Engineer: A phenylalanine on a strand of the target, large ribosomal subunit protein uL22, sits in the middle of this minibinder's site.

The target is: MSKVLIVAKGMGLKSTPSKLNLVADLIRGKDVSVAMMYLKFCRKKSAGYISKVLKSAVANAQANYNIDLDNLYVKEVLVGKSFSLRRIHARARGKACRVYKHYGNVIIKLFERI

The starting binder is: GEIEIDIKVNDLDIDLAEIDIDGEGNPELDKLIYAIADAIVEELLKDDEDPNEEVPINVFFNRYYEDGKIVLRIIFIIYYKGEEIIITVRLYN

Modelled complex:
């Protein structure tokens, strides 16, 4: 029986990668139901952002794969950042690459328990 | 799809086990990320007569052990000409 990987992404979240990762640590490896409970009672602003992404992943799993919420667990939470490169001269020193103000990004990957 | 690149970081001032991958407090990691992104974007642009002025990039990190070695996985998601290009770079020593 093949495992189904469900992925949901939260991009441009108004929180730093450090703050997002602190909350992400609460849910790594947890069953989805447990993770949702931890996020519900976490008072950090980033918990709201991560909860929204987690709920999106669960909805995708239920709608697209008809997987019971009780059979999902958080396989992986990736925390990252976004930026843009603007190039005026293709070989200019690295300074010619402009890095715009950044937000935090989160990717949540769920697996179905067998 | 996905392109995977392995990079050995023997002589860099980077401790893969201790590097702060979550915040802006690690300038050596930032330098590496921007250098890699710059090289990838330069490759994308080299034959393009009408290159995008700005190339949005998302970067994600994952650190794990593989046979007793620390691996730092960096996922670059690059948006170019309406396409999403995913490049995975793995750093090890």
């Amino acid at each position: 029986m093949s495992k189904v990987l469900i992925v949901a992404k939260g991009m441009g979240l108004k929180s730093t990668p450090s703050k997002l990762n602190l909350v992400a640590d609460l849910i790594r490896g947890k069953d989805v139901s447990v993770a949702m409970m931890y996020l519900k009672f976490c008072r950090k602003k980033s918990a709201g952002y991560i909860s929204k992404v987690l709920k999106s992943a669960v909805a995708n799993a239920q709608a697209n794969y008809n997987i019971d919420l009780d059979n999902l667990y958080v396989k992986e939470v990736l925390v990252g950042k976004s930026f843009s490169l603007r190039r005026i001269h293709a070989r200019a020193r690295g300074k010619a690459c402009r890095v715009y103000k950044h937000y935090g990004n989160v990717i949540i990957k769920l697996f179905e328990r067998i | 799809g996905e392109i995977e690149i392995d990079i050995k970081v023997n002589d860099l001032d980077i401790d893969l086990a201790e590097i702060d991958i979550d915040g802006e407090g690690n300038p050596e990691l930032d330098k590496l990320i921007y250098a890699i992104a710059d090289a990838i974007v330069e490759e994308l642009l080299k034959d393009d007569e009408d290159p995008n002025e700005e190339v949005p990039i998302n970067v994600f990190f994952n650190r794990y052990y593989e046979d007793g070695k620390i691996v730092l996985r960096i996922i670059f998601i690059i948006y170019y000409k309406g396409e999403e290009i995913i490049i995975t770079v793995r750093l090890y020593n």

Analyst: That is target Phe83, covered by the binder's first helix and second strand, which pairs with the target's backbone. Every structure and effect here is predicted, and none is measured. Swapped residues are always the binder's, their contact partners are the target's, and the parent is the best design so far.

Engineer: Take E53S/N58P/F61L/N62D, in that strand. Glu53 salt-bridges Arg86 and pairs with Arg87's backbone, Asn58 hydrogen-bonds to Asn105, and the others graze Leu78.

Analyst: Computed binding goes down, and no reliable pose emerges. Proline may disrupt the strand, though its effect isn't isolated.

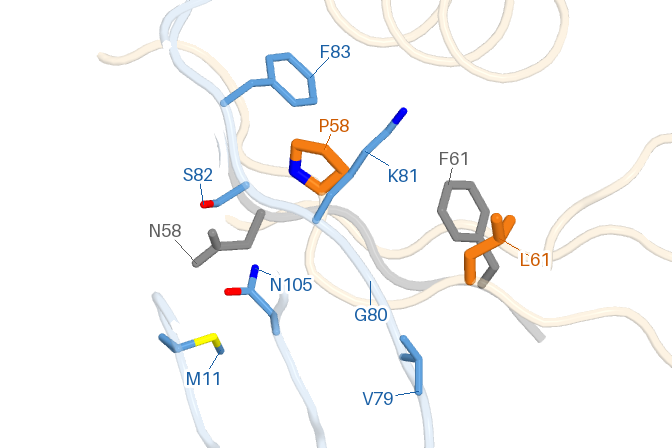
N58P/F61L overlaid on the earlier pose near target Lys81 and Asn105, with old side chains gray, new ones orange and target residues blue. Dashes in these pictures mark polar contacts in a single prediction; the discussion ignores those that don't recur across predictions.

Engineer: What about D22R? This loop aspartate hydrogen-bonds to Ser18 and Asn21.

Analyst: The modelled interface improves, making this the parent. Arg22 stays against Asn21 and salt-bridges Asp25. Complementing that acid probably outweighs having target Arg28 nearby.

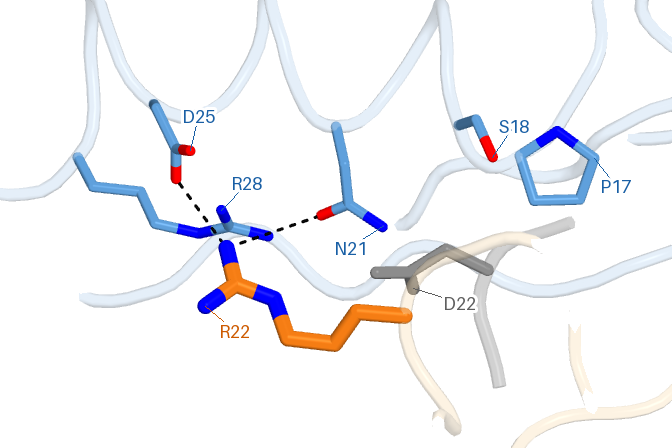
D22R beside target Asn21, Asp25 and Arg28.

Engineer: And E24D/L44I/E53V? Loop residue Glu24 brushes Ser18, helical Leu44 has no stable partner, and Glu53 now only grazes Leu85 and Arg86.

Analyst: The predicted effect is positive, and all are kept. Asp24 hydrogen-bonds to Thr16 and Ser18's backbone, while Val53 lies against Arg87 and restores backbone pairing there. Valine's preference for strands may contribute.

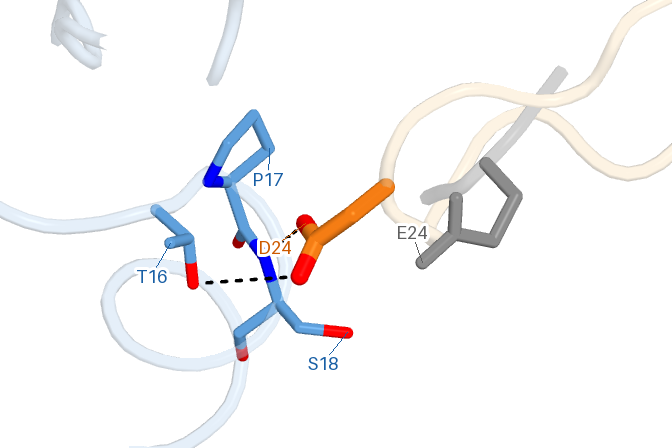
E24D beside target Thr16 and Ser18.

Engineer: Next is A37V/V53P/V59A/F60D. Ala37 and Val59 touch Phe83, Val53 and Val59 make backbone pairs, and Phe60 covers a patch including Met11, Leu78 and Ile107.

Analyst: Computed binding drops sharply, leaving no trustworthy pose. Plausibly, aspartate suits that greasy patch poorly, and proline lacks the amide hydrogen for pairing.

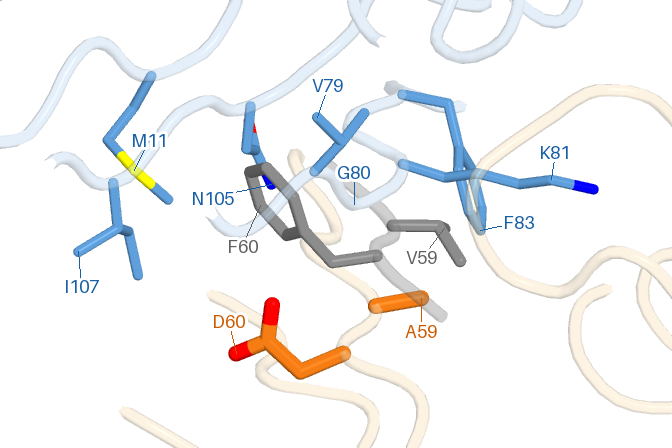
F60D/V59A near target Met11, Phe83 and Ile107.

Engineer: How does E42D/P51E/F61Y fare? Helical Glu42 has no lasting contact, loop residue Pro51 skims Arg87, and Phe61 skims Leu78 through Gly80.

Analyst: It is more likely to bind, by the model, and becomes the parent. Asp42 and the binder's unchanged Asp38 salt-bridge Arg87, Tyr61 rests on Gly80, and Glu51 makes only glancing contact. Acids around that arginine may explain the gain.

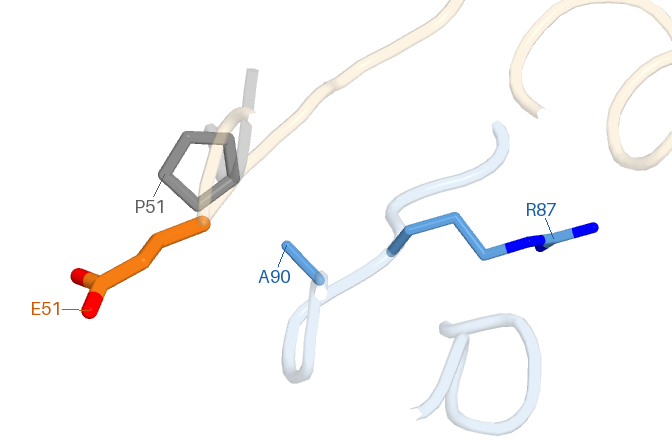
P51E near target Arg87 and Ala90.

Engineer: And P56L? This strand proline hardly reaches Phe83 and Ser84.

Analyst: The modelled interface deteriorates. Leucine adds little contact, and binder Asn58 and Val59 lose contacts with Ser82 and Lys81 respectively, suggesting a shifted strand.

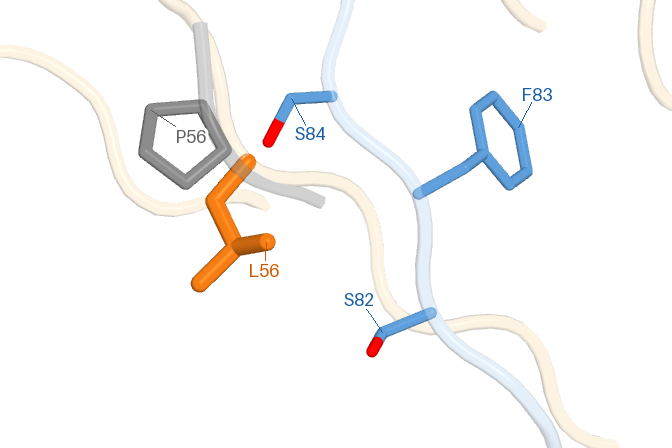
P56L beside target Ser82, Phe83 and Ser84.

Engineer: What of G23E/N62D? Gly23, in a loop, brushes Pro17 and Ser18, while Asn62 hydrogen-bonds to Glu76 and touches Leu78.

Analyst: Computed binding goes up, so both carry forward. The contacts don't explain it: Glu23 finds no steady partner, and Asp62, still on Leu78, sits near the like-charged Glu76.

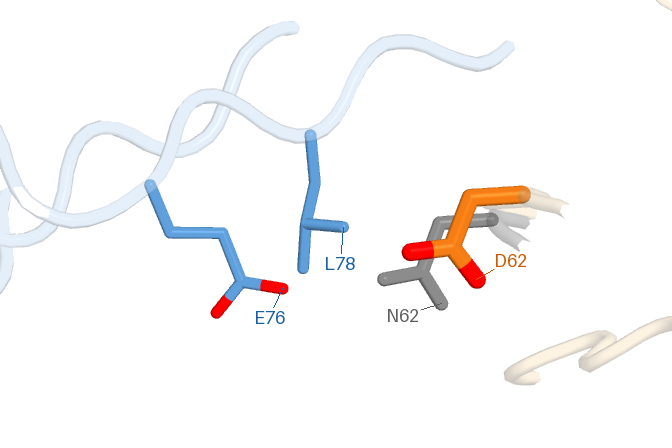
N62D beside target Glu76 and Leu78.

Engineer: In N26D/P56L/I70L, only Pro56 starts with even a light contact.

Analyst: The predicted effect is strongly negative. The swapped positions gain nothing, and binder Tyr34 leaves Tyr100. P56L was unfavorable alone, but the contacts don't account for a drop this large.

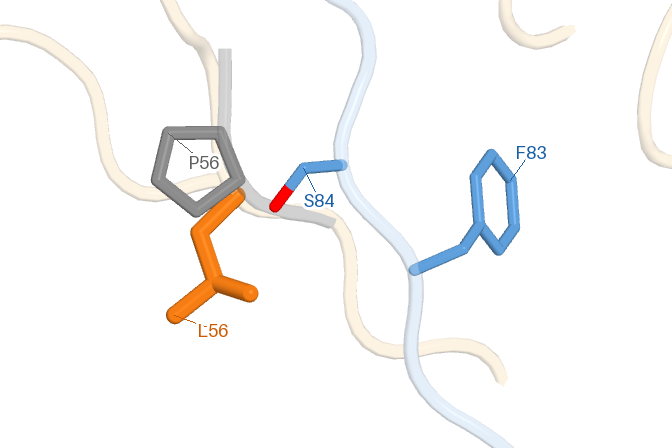
P56L near target Phe83 and Ser84.

Engineer: Consider I33M/Y34M/D48E/E51H. Helical Ile33 and Tyr34 cover Phe83, with Tyr34 also reaching Arg98 and Tyr100. In the loop, Asp48 is free and Glu51 pairs with His89's backbone.

Analyst: Binding becomes less likely, by the model. Both methionines touch Phe83 and Met33 adds Lys81, but Met34 misses Arg98 and Tyr100. The loop contacts are unchanged, so losing the broad ring may be the cost.

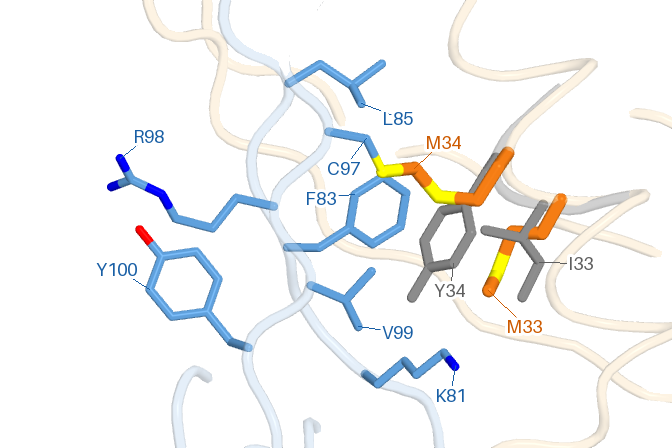
Y34M/I33M near target Phe83, Arg98 and Tyr100.

Engineer: And I14V/E28L, at loop and helix positions without stable contacts?

Analyst: Computed binding is essentially unchanged, probably because neither new residue engages the target either. The parent stays.

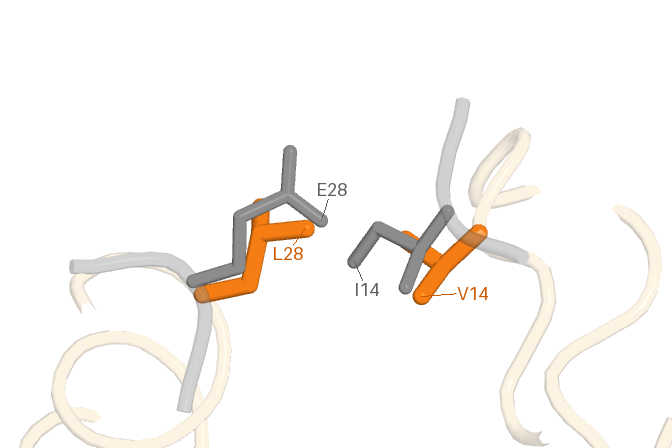
I14V/E28L, with no target residue close enough to draw.

Engineer: This step is L45M/N52D/N58D/F76Y. Helical Leu45 leans on Arg87, loop residue Asn52 grazes it, Asn58 contacts Met11, Ser82 and Asn105, and third-strand Phe76 has no partner.

Analyst: The modelled interface improves, giving a new parent. Met45 keeps Arg87, Asp52 salt-bridges Arg86, Asp58 retains Met11 and Ser82, and Tyr76 brushes Phe83. Extra negative charge plausibly suits this basic stretch, though no swap is isolated.

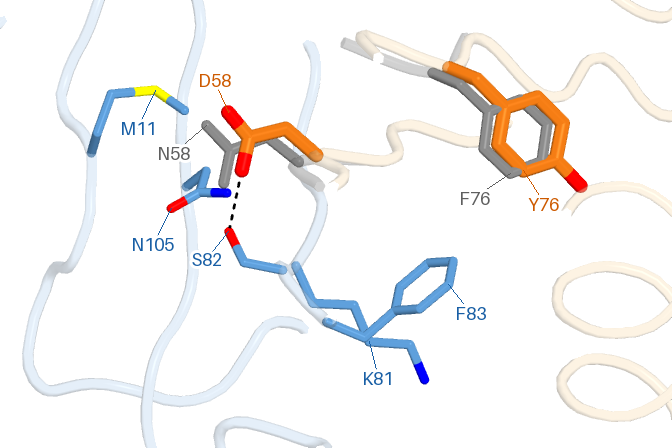
N58D/F76Y near target Met11, Ser82 and Phe83.

Engineer: What about D30Q/D52Y/I57Y/I75L? Asp30 and Asp52 salt-bridge Lys81 and Arg86 respectively, Ile57 sits against Phe83 and Leu85, and Ile75 skims Leu78.

Analyst: Computed binding falls steeply. Both bridges vanish, although Tyr52 gains a backbone bond to Ile88. Tyr57 loses Leu85, and binder Ala37 leaves Phe83. Lost charge pairing and crowding could both contribute.

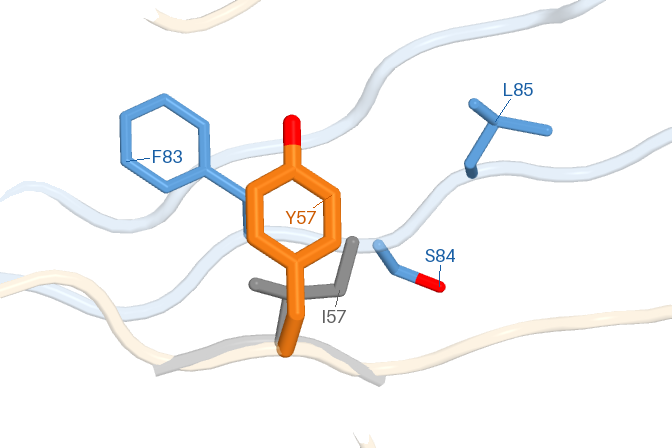
I57Y beside target Phe83 and Leu85.

Engineer: And D52S/V53Y/D58T/Y61I? In order, the old residues contact Arg86, Arg87's backbone, Met11 with Ser82, and Lys81.

Analyst: That design is far less likely to bind, by the model. Tyr53 keeps the pairing and Thr58 adds Asn105, but Ser52 loses the salt bridge and Ile61 loses Lys81. Those losses probably matter more.

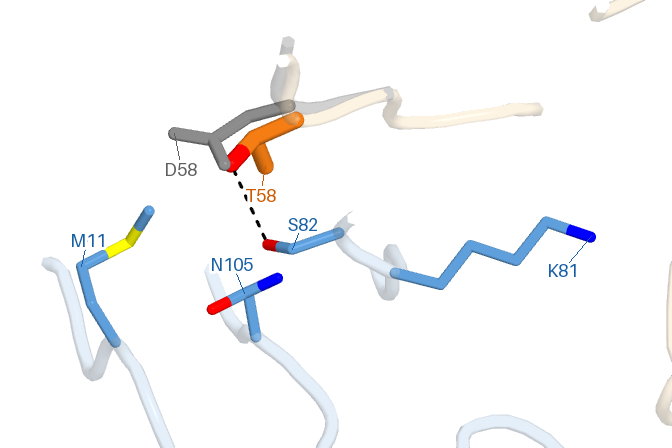
D58T near target Met11, Ser82 and Asn105.

Engineer: What does V41Y do? This helical valine touches Leu85 and Arg87.

Analyst: Its predicted effect is negative. Tyrosine adds Arg86, Ala96 and a hydrogen bond to Arg87's backbone, but binder Asp38 switches from Arg87 to Arg98. The ring seemingly displaces better interactions than it makes.

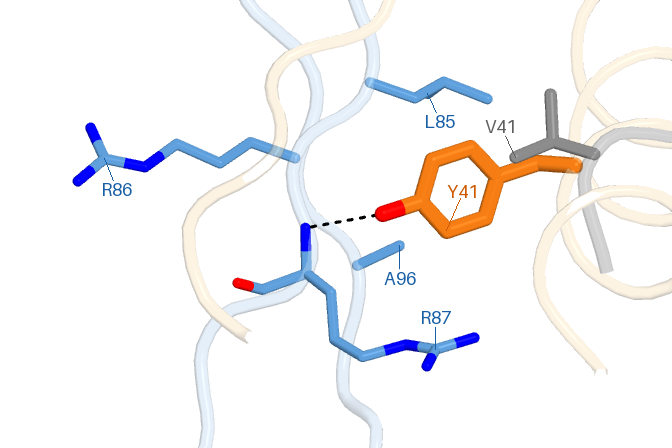
V41Y among target Leu85, Arg86, Arg87 and Ala96.

Engineer: Then E51L/V55F/Y61M? Glu51 now only brushes Arg87 through His89, Val55 pairs with Leu85's backbone, and Tyr61 rests on Lys81.

Analyst: Computed binding declines. Leu51 bonds to His89's backbone and Phe55 merely preserves the pairing, while Met61 gives up Lys81, a possible cause.

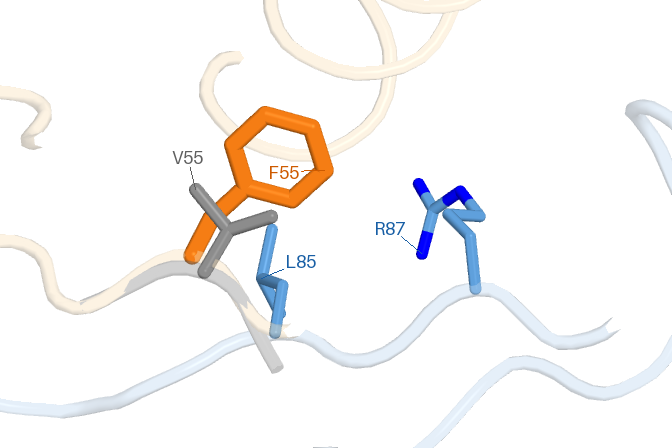
V55F near target Leu85 and Arg87.

Engineer: How about A37V/V41I/V53I? Ala37 touches Phe83, Val41 touches Leu85 and Arg87, and Val53 pairs with Arg87.

Analyst: The modelled interface deteriorates, although those contacts persist. Binder Tyr34 loses Cys97, so added bulk may nudge the helix, but the cause is unclear.

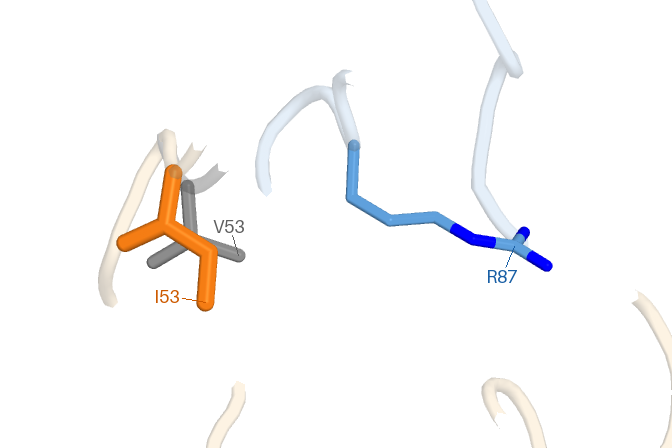
V53I beside target Arg87.

Engineer: And R22P/P56D/I75T? Arg22 meets Asn21 and Asp25, Pro56 grazes Phe83 and Ser84, and Ile75 grazes Leu78.

Analyst: The predicted effect is heavily negative. Pro22 touches Pro17, Asn21 and Val79, Asp56 hydrogen-bonds to Ser84, and Thr75 has no partner. Losing the Asp25 bridge and binder Asp24's hold on Thr16 may outweigh the additions.

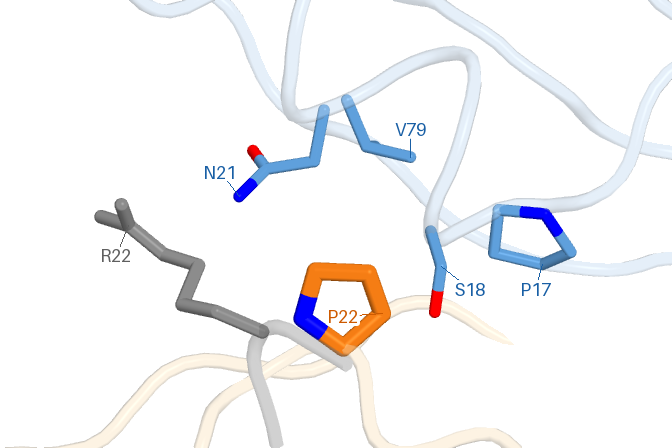
R22P near target Pro17, Asn21 and Val79, with the old binder overlaid on the new pose.

Engineer: Which design comes out best?

Analyst: The parent carrying D22R, E24D/L44I/E53V, E42D/P51E/F61Y, G23E/N62D and L45M/N52D/N58D/F76Y. Its computed binding is far better than the start's, with a confidently modelled interface.

Its sequence is: GEIEIDIKVNDLDIDLAEIDIREDGNPELDKLIYAIADAIVDEIMKDDEDEDVEVPIDVFYDRYYEDGKIVLRIIYIIYYKGEEIIITVRLYN

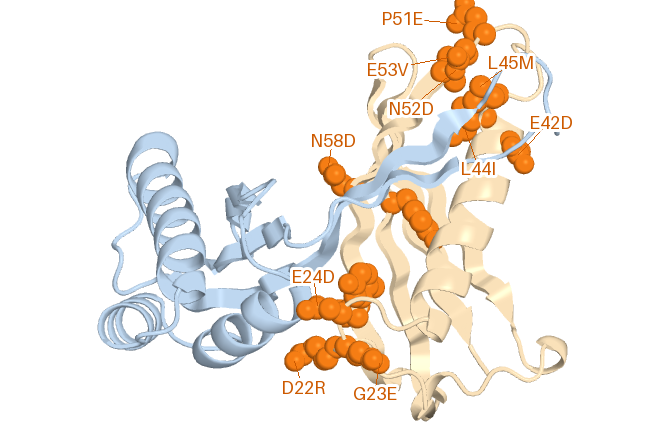
The final complex, with the target pale blue, the binder pale orange and side chains that differ from the start as orange spheres.

Engineer: So what does this target want?

Analyst: The predictions favor a binder strand whose Val53, Val55, Ile57 and Val59 pair with the backbone of target Arg87, Leu85, Phe83 and Lys81. Binder Ile33, Tyr34, a small Ala37 and Ile57 surround target Phe83, and a compact Val41 meets Leu85. Aromatic rings at binder positions 60 and 61 cover the Met11 patch and Lys81.

Around that core, they favor binder acids at 30, 38, 42 and 52 facing target Lys81, Arg87 and Arg86, arginine at 22 facing Asp25, and aspartate at 24 bonding to Thr16. They disfavor new prolines in the pairing strand, leucine at 56, charge at 60, and extra bulk at 37, 41 or 57. Only D22R, P56L and V41Y are seen alone, so the other preferences are inferred from contacts and grouped swaps.